# Mutations in a nanobody designed against a bacterial DUF7660 domain-containing protein

Target sequence: MSDLNDIEAAVNDEASFINFLNALAADWEEDQRKESLRPSSPYDAGANGWENVSAGDFLEAASAWARSTGGRAENDADKNPWRRAAEILHAGKFYE

Starting nanobody (VHH): EVQLVESGGGLVQAGGSLRLSCVASGIDVEDSPMAWYRQPPGNERDWVATIGIRSKIYADSVKGRFTVSRDNAKNTLYLQMNSLEPEDTATYYCWDFRTEIWGQGTLVTVSS

Predicted complex (target, then binder):
């Protein structure tokens, strides 16, 4: 209910999407705070699982995930572009 | 240790107003996005409002009736609830995005 996955699943309109953006940004900020205190190995994701640490890498990863899952409306919400957008941005965190 | 303590709930008639408080310790409310959620009887927690660093956002069901705010000197988050409806009956929780800590909740009951 309280983690990124729960907040993503609750996205259904612009307001709840913006709420998700706040959650994703806060997750990034906390990852960076933890990393500054206890750096992860260069072979590991950050403290909260962030693998794509530059804006460019994040956006490219989100784009790649979107393309590899595009045209798939098998999730209940083929009509909910806000949730789809949230899924795409969330994948930017970790998709390789 | 981070704690969030909500207060201000109670019984109110439809059309009435309440102000909820969430007193924080272990974090500074000015430094973190925070939110109010509510759990109607017998159901899941629903998002109500978020106060970010630069913005405030509201669920459509409360927009125009509820206002979220901070008092940094008291390290407190507020939810001003106006024009209350029976559908607003719920336990209200505050939430800190960075620490993912919940408060224990405060019950609001709106009678018709």
């Amino acid at each position: 209910m309280s983690d990124l996955n729960d907040i993503e699943a609750a996205v259904n309109d612009e307001a709840s999407f913006i709420n998700f953006l706040n959650a994703l940004a806060a997750d990034w900020e906390e990852d960076q705070r933890k990393e500054s205190l206890r750096p992860s190995s260069p072979y590991d994701a950050g403290a909260n699982g962030w693998e794509n640490v530059s804006a460019g890498d994040f956006l490219e990863a989100a784009s790649a995930w979107a393309r590899s899952t595009g045209g798939r409306a098998e999730n209940d919400a083929d009509k909910n572009p806000w949730r789809r957008a949230a899924e795409i941005l969330h994948a930017g965190k970790f998709y390789e | 240790e981070v704690q969030l303590v909500e207060s201000g709930g109670g019984l109110v008639q439809a059309g009435g107003s309440l102000r909820l408080s969430c007193v924080a310790s272990g974090i500074d409310v000015e430094d973190s996005p925070m939110a109010w959620y509510r759990q109607p009887p017998g159901n899941e927690r629903d998002w109500v409002a978020t106060i970010g660093i630069r913005s405030k956002i509201y669920a459509d069901s409360v927009k125009g009736r509820f206002t979220v705010s901070r008092d940094n000197a008291k390290n407190t988050l507020y939810l001003q609830m106006n024009s209350l409806e029976p559908e607003d009956t719920a336990t209200y929780y505050c939430w800190d995005f960075r620490t993912e800590i919940w408060g224990q909740g405060t019950l609001v009951t709106v009678s018709s």

The site lay on a mostly helical face of the target. In the starting binder, framework residues Tyr37 and Trp47 and CDR2 residue Thr50 hydrogen-bonded to target Asn19, while Ile57 lay against target Ile18 and Asn19. In CDR3, Phe97 contacted target Ile7, Asn22 and Ala23, and Arg98 formed a salt bridge with target Glu30.

All structures and binding outcomes were computed, and none was measured. Numbering is sequential along each chain, not by an antibody scheme. Each mutant was made from, and compared with, the best design up to that point, called the parent sequence.

## Phe97Leu + Glu100Asp

The Phe97Leu + Glu100Asp substitutions were predicted to reduce affinity sharply. The mutant could not be placed on the target with confidence. Leucine offered less surface than the ring that had spanned target Ile7, Asn22 and Ala23, whereas Glu100 had only grazed target Ser2 and Asp3. Position 97 was thus the likelier cause, although it was not isolated.

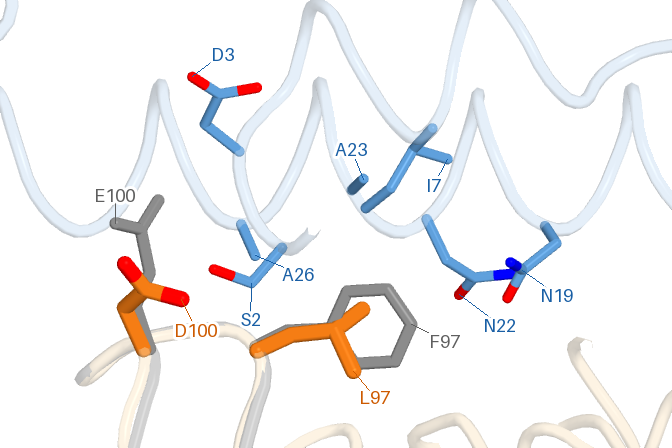
Phe97Leu + Glu100Asp overlaid on the parent pose near target Ser2, Asp3, Ile7 and Ala23, with old side chains gray, new ones orange and target residues blue. Only one of the repeated predictions is pictured each time, with dashes for its possible hydrogen bonds; a bond that most other predictions lack is treated as absent in the text.

## Phe97Ile

The Phe97Ile mutant's predicted binding fell far short of the parent sequence's. This mutation alone left no reliable pose. Isoleucine is also hydrophobic, so the patch around target Ile7 and Ala23 probably needed the reach or flat shape of the ring.

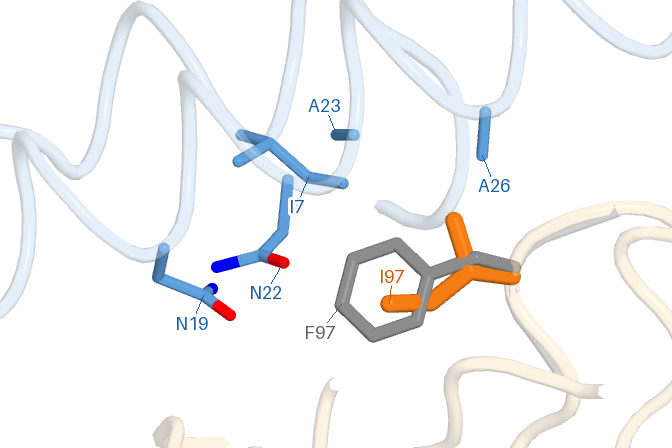
Phe97Ile overlaid on the parent pose near target Ile7, Asn22 and Ala23.

## Thr99Arg + Glu100Lys

With Thr99Arg + Glu100Lys, predicted affinity was raised relative to the parent sequence. In CDR3, Lys100 formed a salt bridge with target Asp27, replacing glutamate's marginal contacts with target Ser2 and Asp3. Arg99 brushed target Glu30, where threonine had made no stable contact. Binder Phe97 lost its contact with target Asn22, while Pro33 gained one.

Added positive charge plausibly suited this acidic stretch, though the two contributions were not separated. The mutant became the parent sequence.

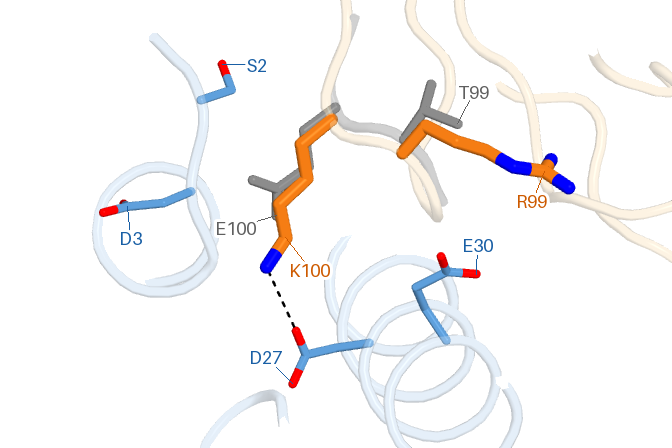
Thr99Arg + Glu100Lys with target Ser2, Asp3, Asp27 and Glu30.

## Ile57Val

The Ile57Val substitution enhanced predicted affinity. The CDR2 side chain, now one carbon smaller, kept its contact with target Ile18 and exchanged target Asn19 for Ala15. Both its partners were now nonpolar, which may explain the gain. Val57 was carried forward.

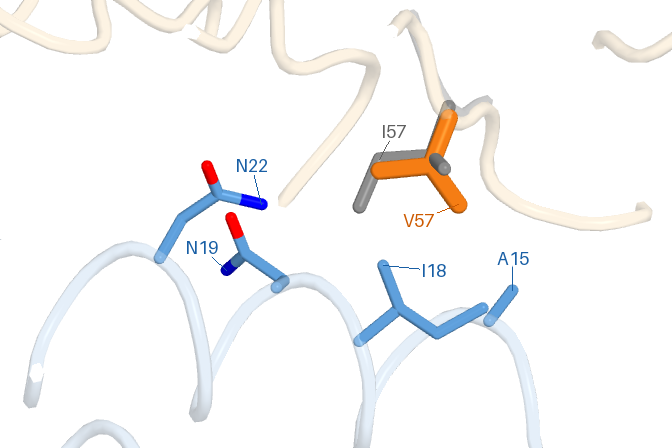
Ile57Val with target Ala15, Ile18 and Asn19.

## Gly52Glu + Phe97Val + Arg98Val

In predicted binding, the Gly52Glu + Phe97Val + Arg98Val mutant greatly underperformed the parent sequence. No dependable pose emerged. The valines removed both the ring at target Ile7 and Ala23 and the salt bridging group at target Glu30, while Glu52 added charge where glycine had skimmed target Asn22. Any of these could have contributed.

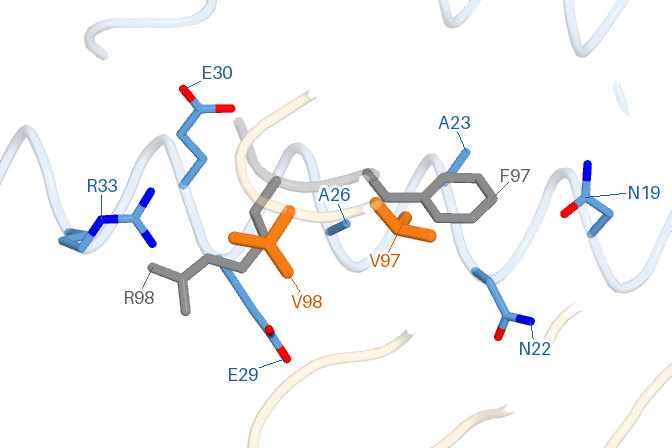
Phe97Val and Arg98Val with target Ala23, Ala26, Glu29 and Glu30.

## Thr50His + Phe97Leu

For Thr50His + Phe97Leu, computed affinity was much lower than for the parent sequence. The binding position was again uncertain. Histidine may have been too bulky to reproduce the Thr50 hydrogen bond to target Asn19, but the loss of Phe97 could have been sufficient.

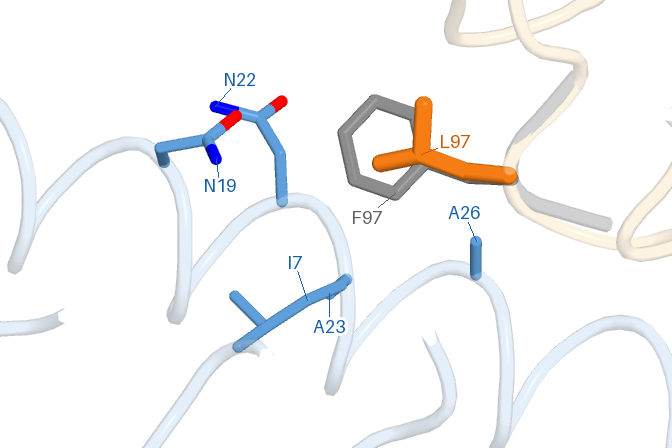
Phe97Leu overlaid on the parent pose near target Ile7, Ala23 and Ala26.

## Gly52Phe + Val57Tyr + Phe97Met

The Gly52Phe + Val57Tyr + Phe97Met substitutions greatly reduced predicted affinity. The binder moved to a different surface. Phe52 and Tyr57 both contacted target Trp65, Tyr57 hydrogen-bonded to target Arg84 and Glu87, and Met97 met target Phe94 and Tyr95. Two added CDR2 rings may have crowded the original site around target Ile18 and Asn22 just as Phe97 was withdrawn.

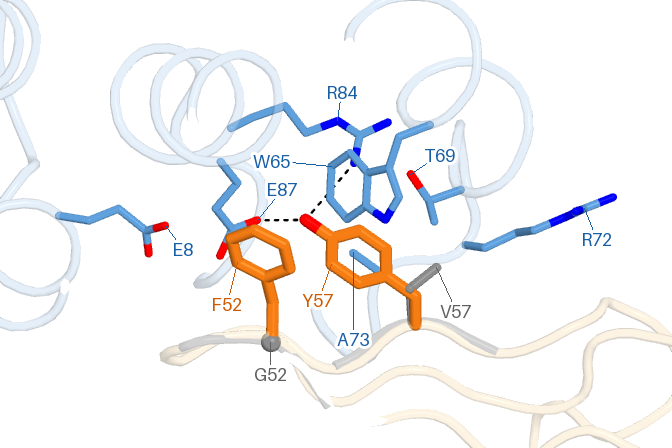
Gly52Phe and Val57Tyr with target Trp65, Arg84 and Glu87, the parent binder overlaid on the new pose.

## Arg98Ile

The Arg98Ile mutant was predicted to bind less well than the parent sequence. Isoleucine rested against target Ala26 and Glu30 but could not form arginine's salt bridge with the latter. Binder Pro33 and Trp102 also lost contacts. Arginine's length and charge apparently outweighed its proximity to the like-charged target Arg33.

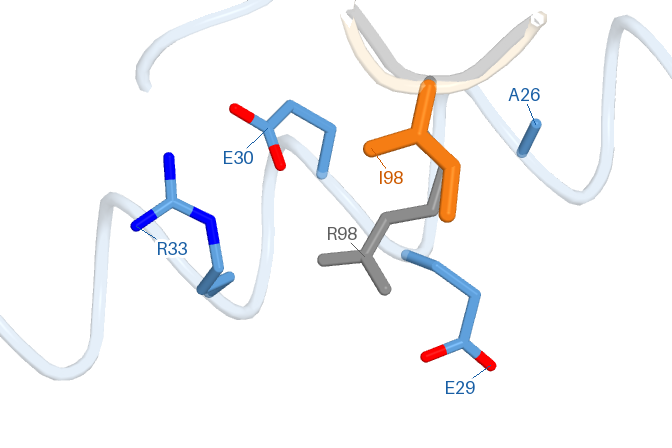
Arg98Ile with target Ala26, Glu29, Glu30 and Arg33.

## Phe97Leu + Lys100Glu

With Phe97Leu + Lys100Glu, expected affinity was lowered steeply. Leu97 contacted target Asn22 and Ala23 but no longer reached target Ile7. Glu100 turned the salt bridge with target Asp27 into a like-charge encounter, and binder Tyr37 lost its hydrogen bond to target Asn19. A new salt bridge between binder Arg99 and target Glu30 evidently did not compensate.

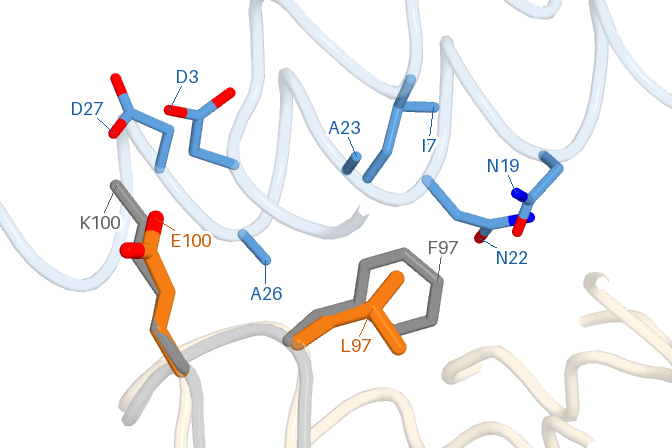
Phe97Leu + Lys100Glu with target Ile7, Asn22, Ala23 and Asp27.

## Thr50Leu + Trp95Gln + Lys100Arg

The Thr50Leu + Trp95Gln + Lys100Arg substitutions were computed to weaken binding substantially. The complex could not be modelled reliably, even with Phe97 present. Leu50 lacked the hydroxyl for bonding to target Asn19, and Gln95 removed a large CDR3 ring next to target Ser2. Arg100 kept the positive charge suited to target Asp27, making the other two mutations the more plausible causes.

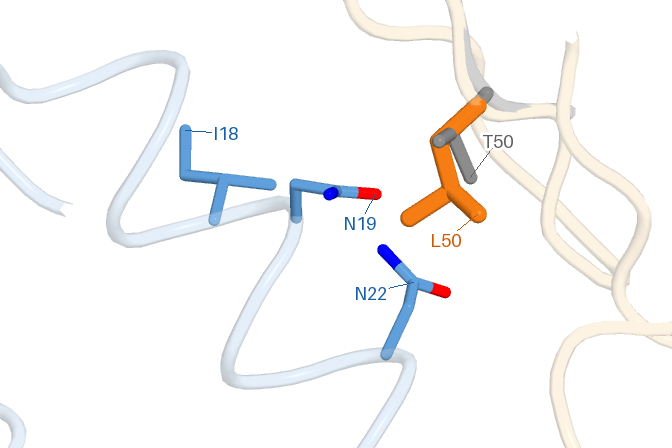
Thr50Leu overlaid on the parent pose near target Ile18, Asn19 and Asn22.

## Val57Ile + Phe97Met

The Val57Ile + Phe97Met mutant's modelled binding was far poorer than that of the parent sequence. It had no well-defined pose. Ile57 had been compatible with this site in earlier designs, suggesting that flexible methionine was a poor replacement for the rigid ring against target Ile7 and Ala23.

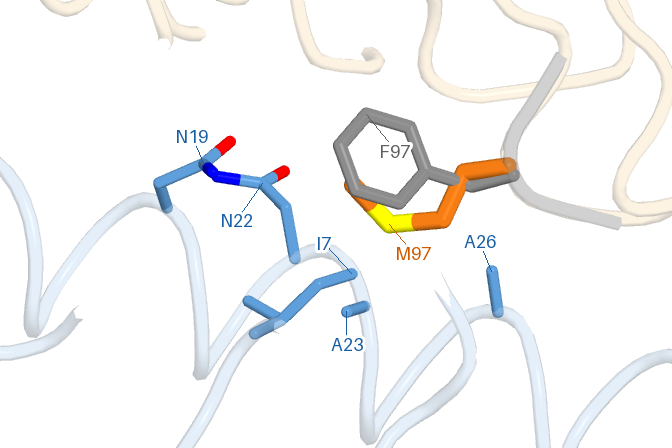
Phe97Met overlaid on the parent pose near target Ile7, Ala23 and Ala26.

## Pro33Tyr + Phe97Tyr

For Pro33Tyr + Phe97Tyr, predicted affinity was lowered relative to the parent sequence. In CDR1, Tyr33 extended proline's contacts with target Asn22 and Ala26 to Ala25 and Glu29. Tyr97 retained target Ile7 and Ala23, reached Ala26 and hydrogen-bonded to Asn19.

However, binder Tyr37 lost its own bond to target Asn19, and the salt bridge with target Glu30 passed from binder Arg98 to Arg99. These rearrangements may have offset the added contacts.

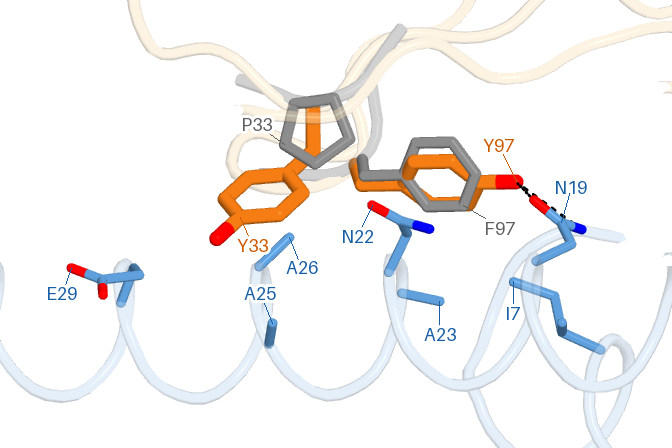
Pro33Tyr + Phe97Tyr with target Asn19, Asn22, Ala25, Ala26 and Glu29.

## Met34Leu + Ser55Asn + Tyr58Phe

The Met34Leu + Ser55Asn + Tyr58Phe substitutions were predicted to enhance affinity. In CDR2, Asn55 hydrogen-bonded to target Asn22, whereas the shorter serine had no stable partner. Position 34 remained without a lasting contact, and position 58 still only grazed target Ala15. Elsewhere, binder Phe97 gained target Ala26 and Arg99 formed a salt bridge with target Glu30, while Pro33 lost its contacts.

The new hydrogen bond was a plausible source of the gain, but it was not tested alone. All three mutations entered the parent sequence.

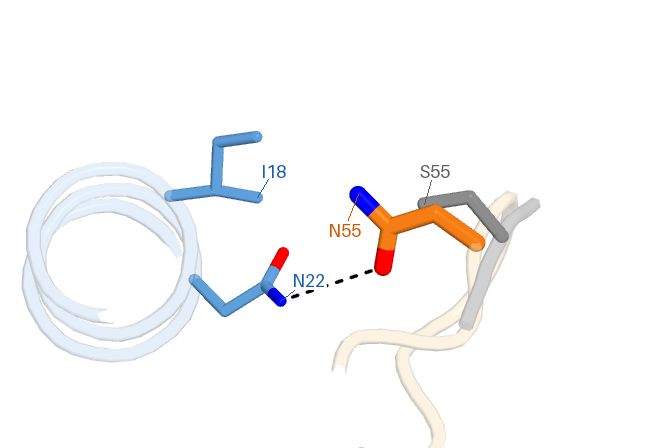
Ser55Asn with target Ile18 and Asn22.

## Val57Thr + Arg99Pro

In predicted binding, the Val57Thr + Arg99Pro mutant trailed the parent sequence by a wide margin. Its placement on the target was unresolved. Threonine introduced a hydroxyl where valine had faced the nonpolar target Ala15 and Ile18. Proline removed the charge paired with target Glu30 and may also have distorted CDR3.

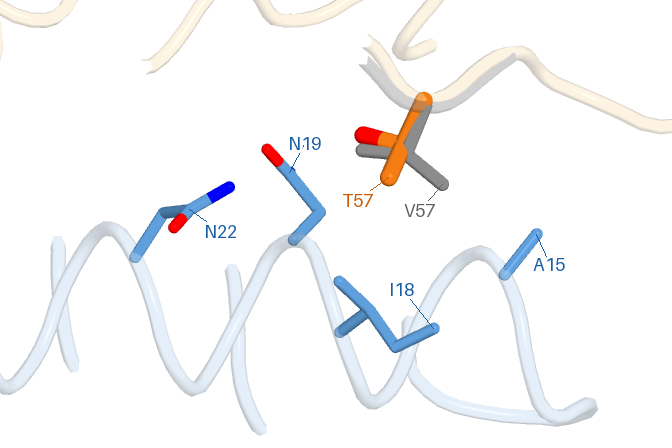
Val57Thr overlaid on the parent pose near target Ala15 and Ile18.

## Thr50Val + Asn55Phe + Arg99His

With Thr50Val + Asn55Phe + Arg99His, computed affinity dropped far below that of the parent sequence. The pose changed: Val50 lay against target Ala15 and Ile18, and Phe55 against target Leu21 and Asn22, with a backbone hydrogen bond to the latter. His99 made no persistent contact. Losing the polar side chains paired with target Asn19, Asn22 and Glu30 probably cost more than the new packing returned.

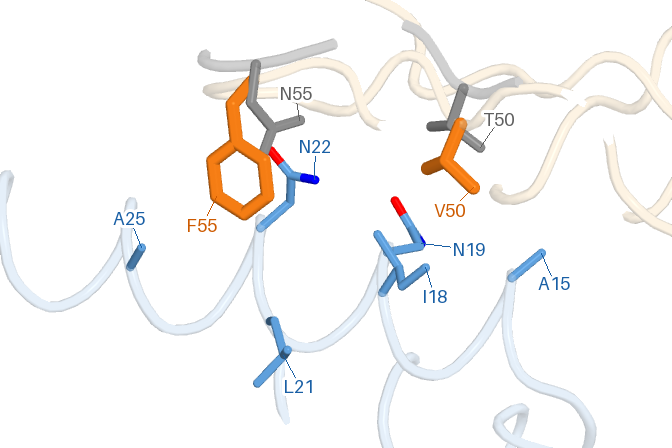
Thr50Val and Asn55Phe with target Ala15, Ile18, Leu21 and Asn22, the parent binder overlaid on the new pose.

## Phe97Tyr + Arg98Gly

The Phe97Tyr + Arg98Gly substitutions reduced predicted affinity. Tyr97 preserved the ring contacts with target Ile7, Ala23 and Ala26 and added a hydrogen bond to target Asn19. Gly98 only skimmed target Ala26, against which arginine had packed. That loss, or greater loop flexibility, may explain the decline, although a penalty from tyrosine could not be excluded.

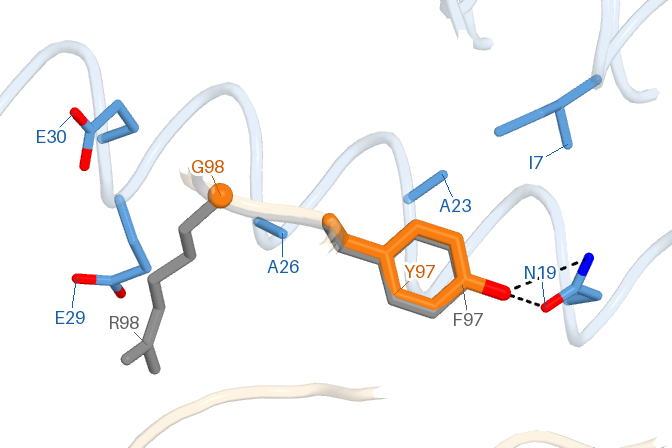
Phe97Tyr + Arg98Gly with target Ile7, Asn19, Ala23 and Ala26.

## What the predictions favored at this site

The best design carried Met34Leu + Ser55Asn + Ile57Val + Tyr58Phe + Thr99Arg + Glu100Lys. It had a confidently modelled interface and was predicted to bind far better than the starting nanobody.

Final sequence: EVQLVESGGGLVQAGGSLRLSCVASGIDVEDSPLAWYRQPPGNERDWVATIGIRNKVFADSVKGRFTVSRDNAKNTLYLQMNSLEPEDTATYYCWDFRRKIWGQGTLVTVSS

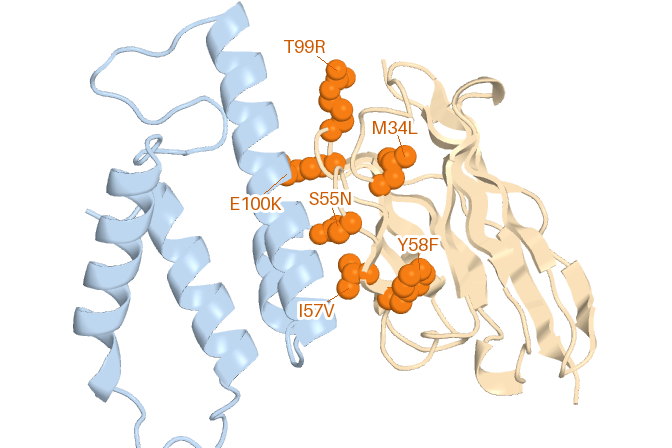
The final complex, with the target pale blue, the binder pale orange and side chains that differ from the start shown as orange spheres.

The predictions favored phenylalanine at binder position 97, against target Ile7, Ala23 and Ala26. Every mutant with a nonaromatic residue there fared far worse, although only isoleucine was tested alone. Tyrosine retained the site but appeared in no improved design.

In the favored interface, binder Tyr37, Trp47 and Thr50 hydrogen-bonded to target Asn19, and binder Asn55 to target Asn22. A small hydrophobic residue, Val57, suited target Ala15 and Ile18. Binder Trp95 lay against target Asp3, and the acidic stretch favored a basic CDR3: Arg98 rested on target Ala26, Arg99 paired with target Glu30, and Lys100 with target Asp27.

The predictions argued against losing the ring at binder position 97 or shortening Arg98. On evidence from combined mutations only, they also discouraged replacing Thr50, adding large rings at binder positions 52, 55 or 57, putting proline at 99, or placing negative charge opposite target Asp27.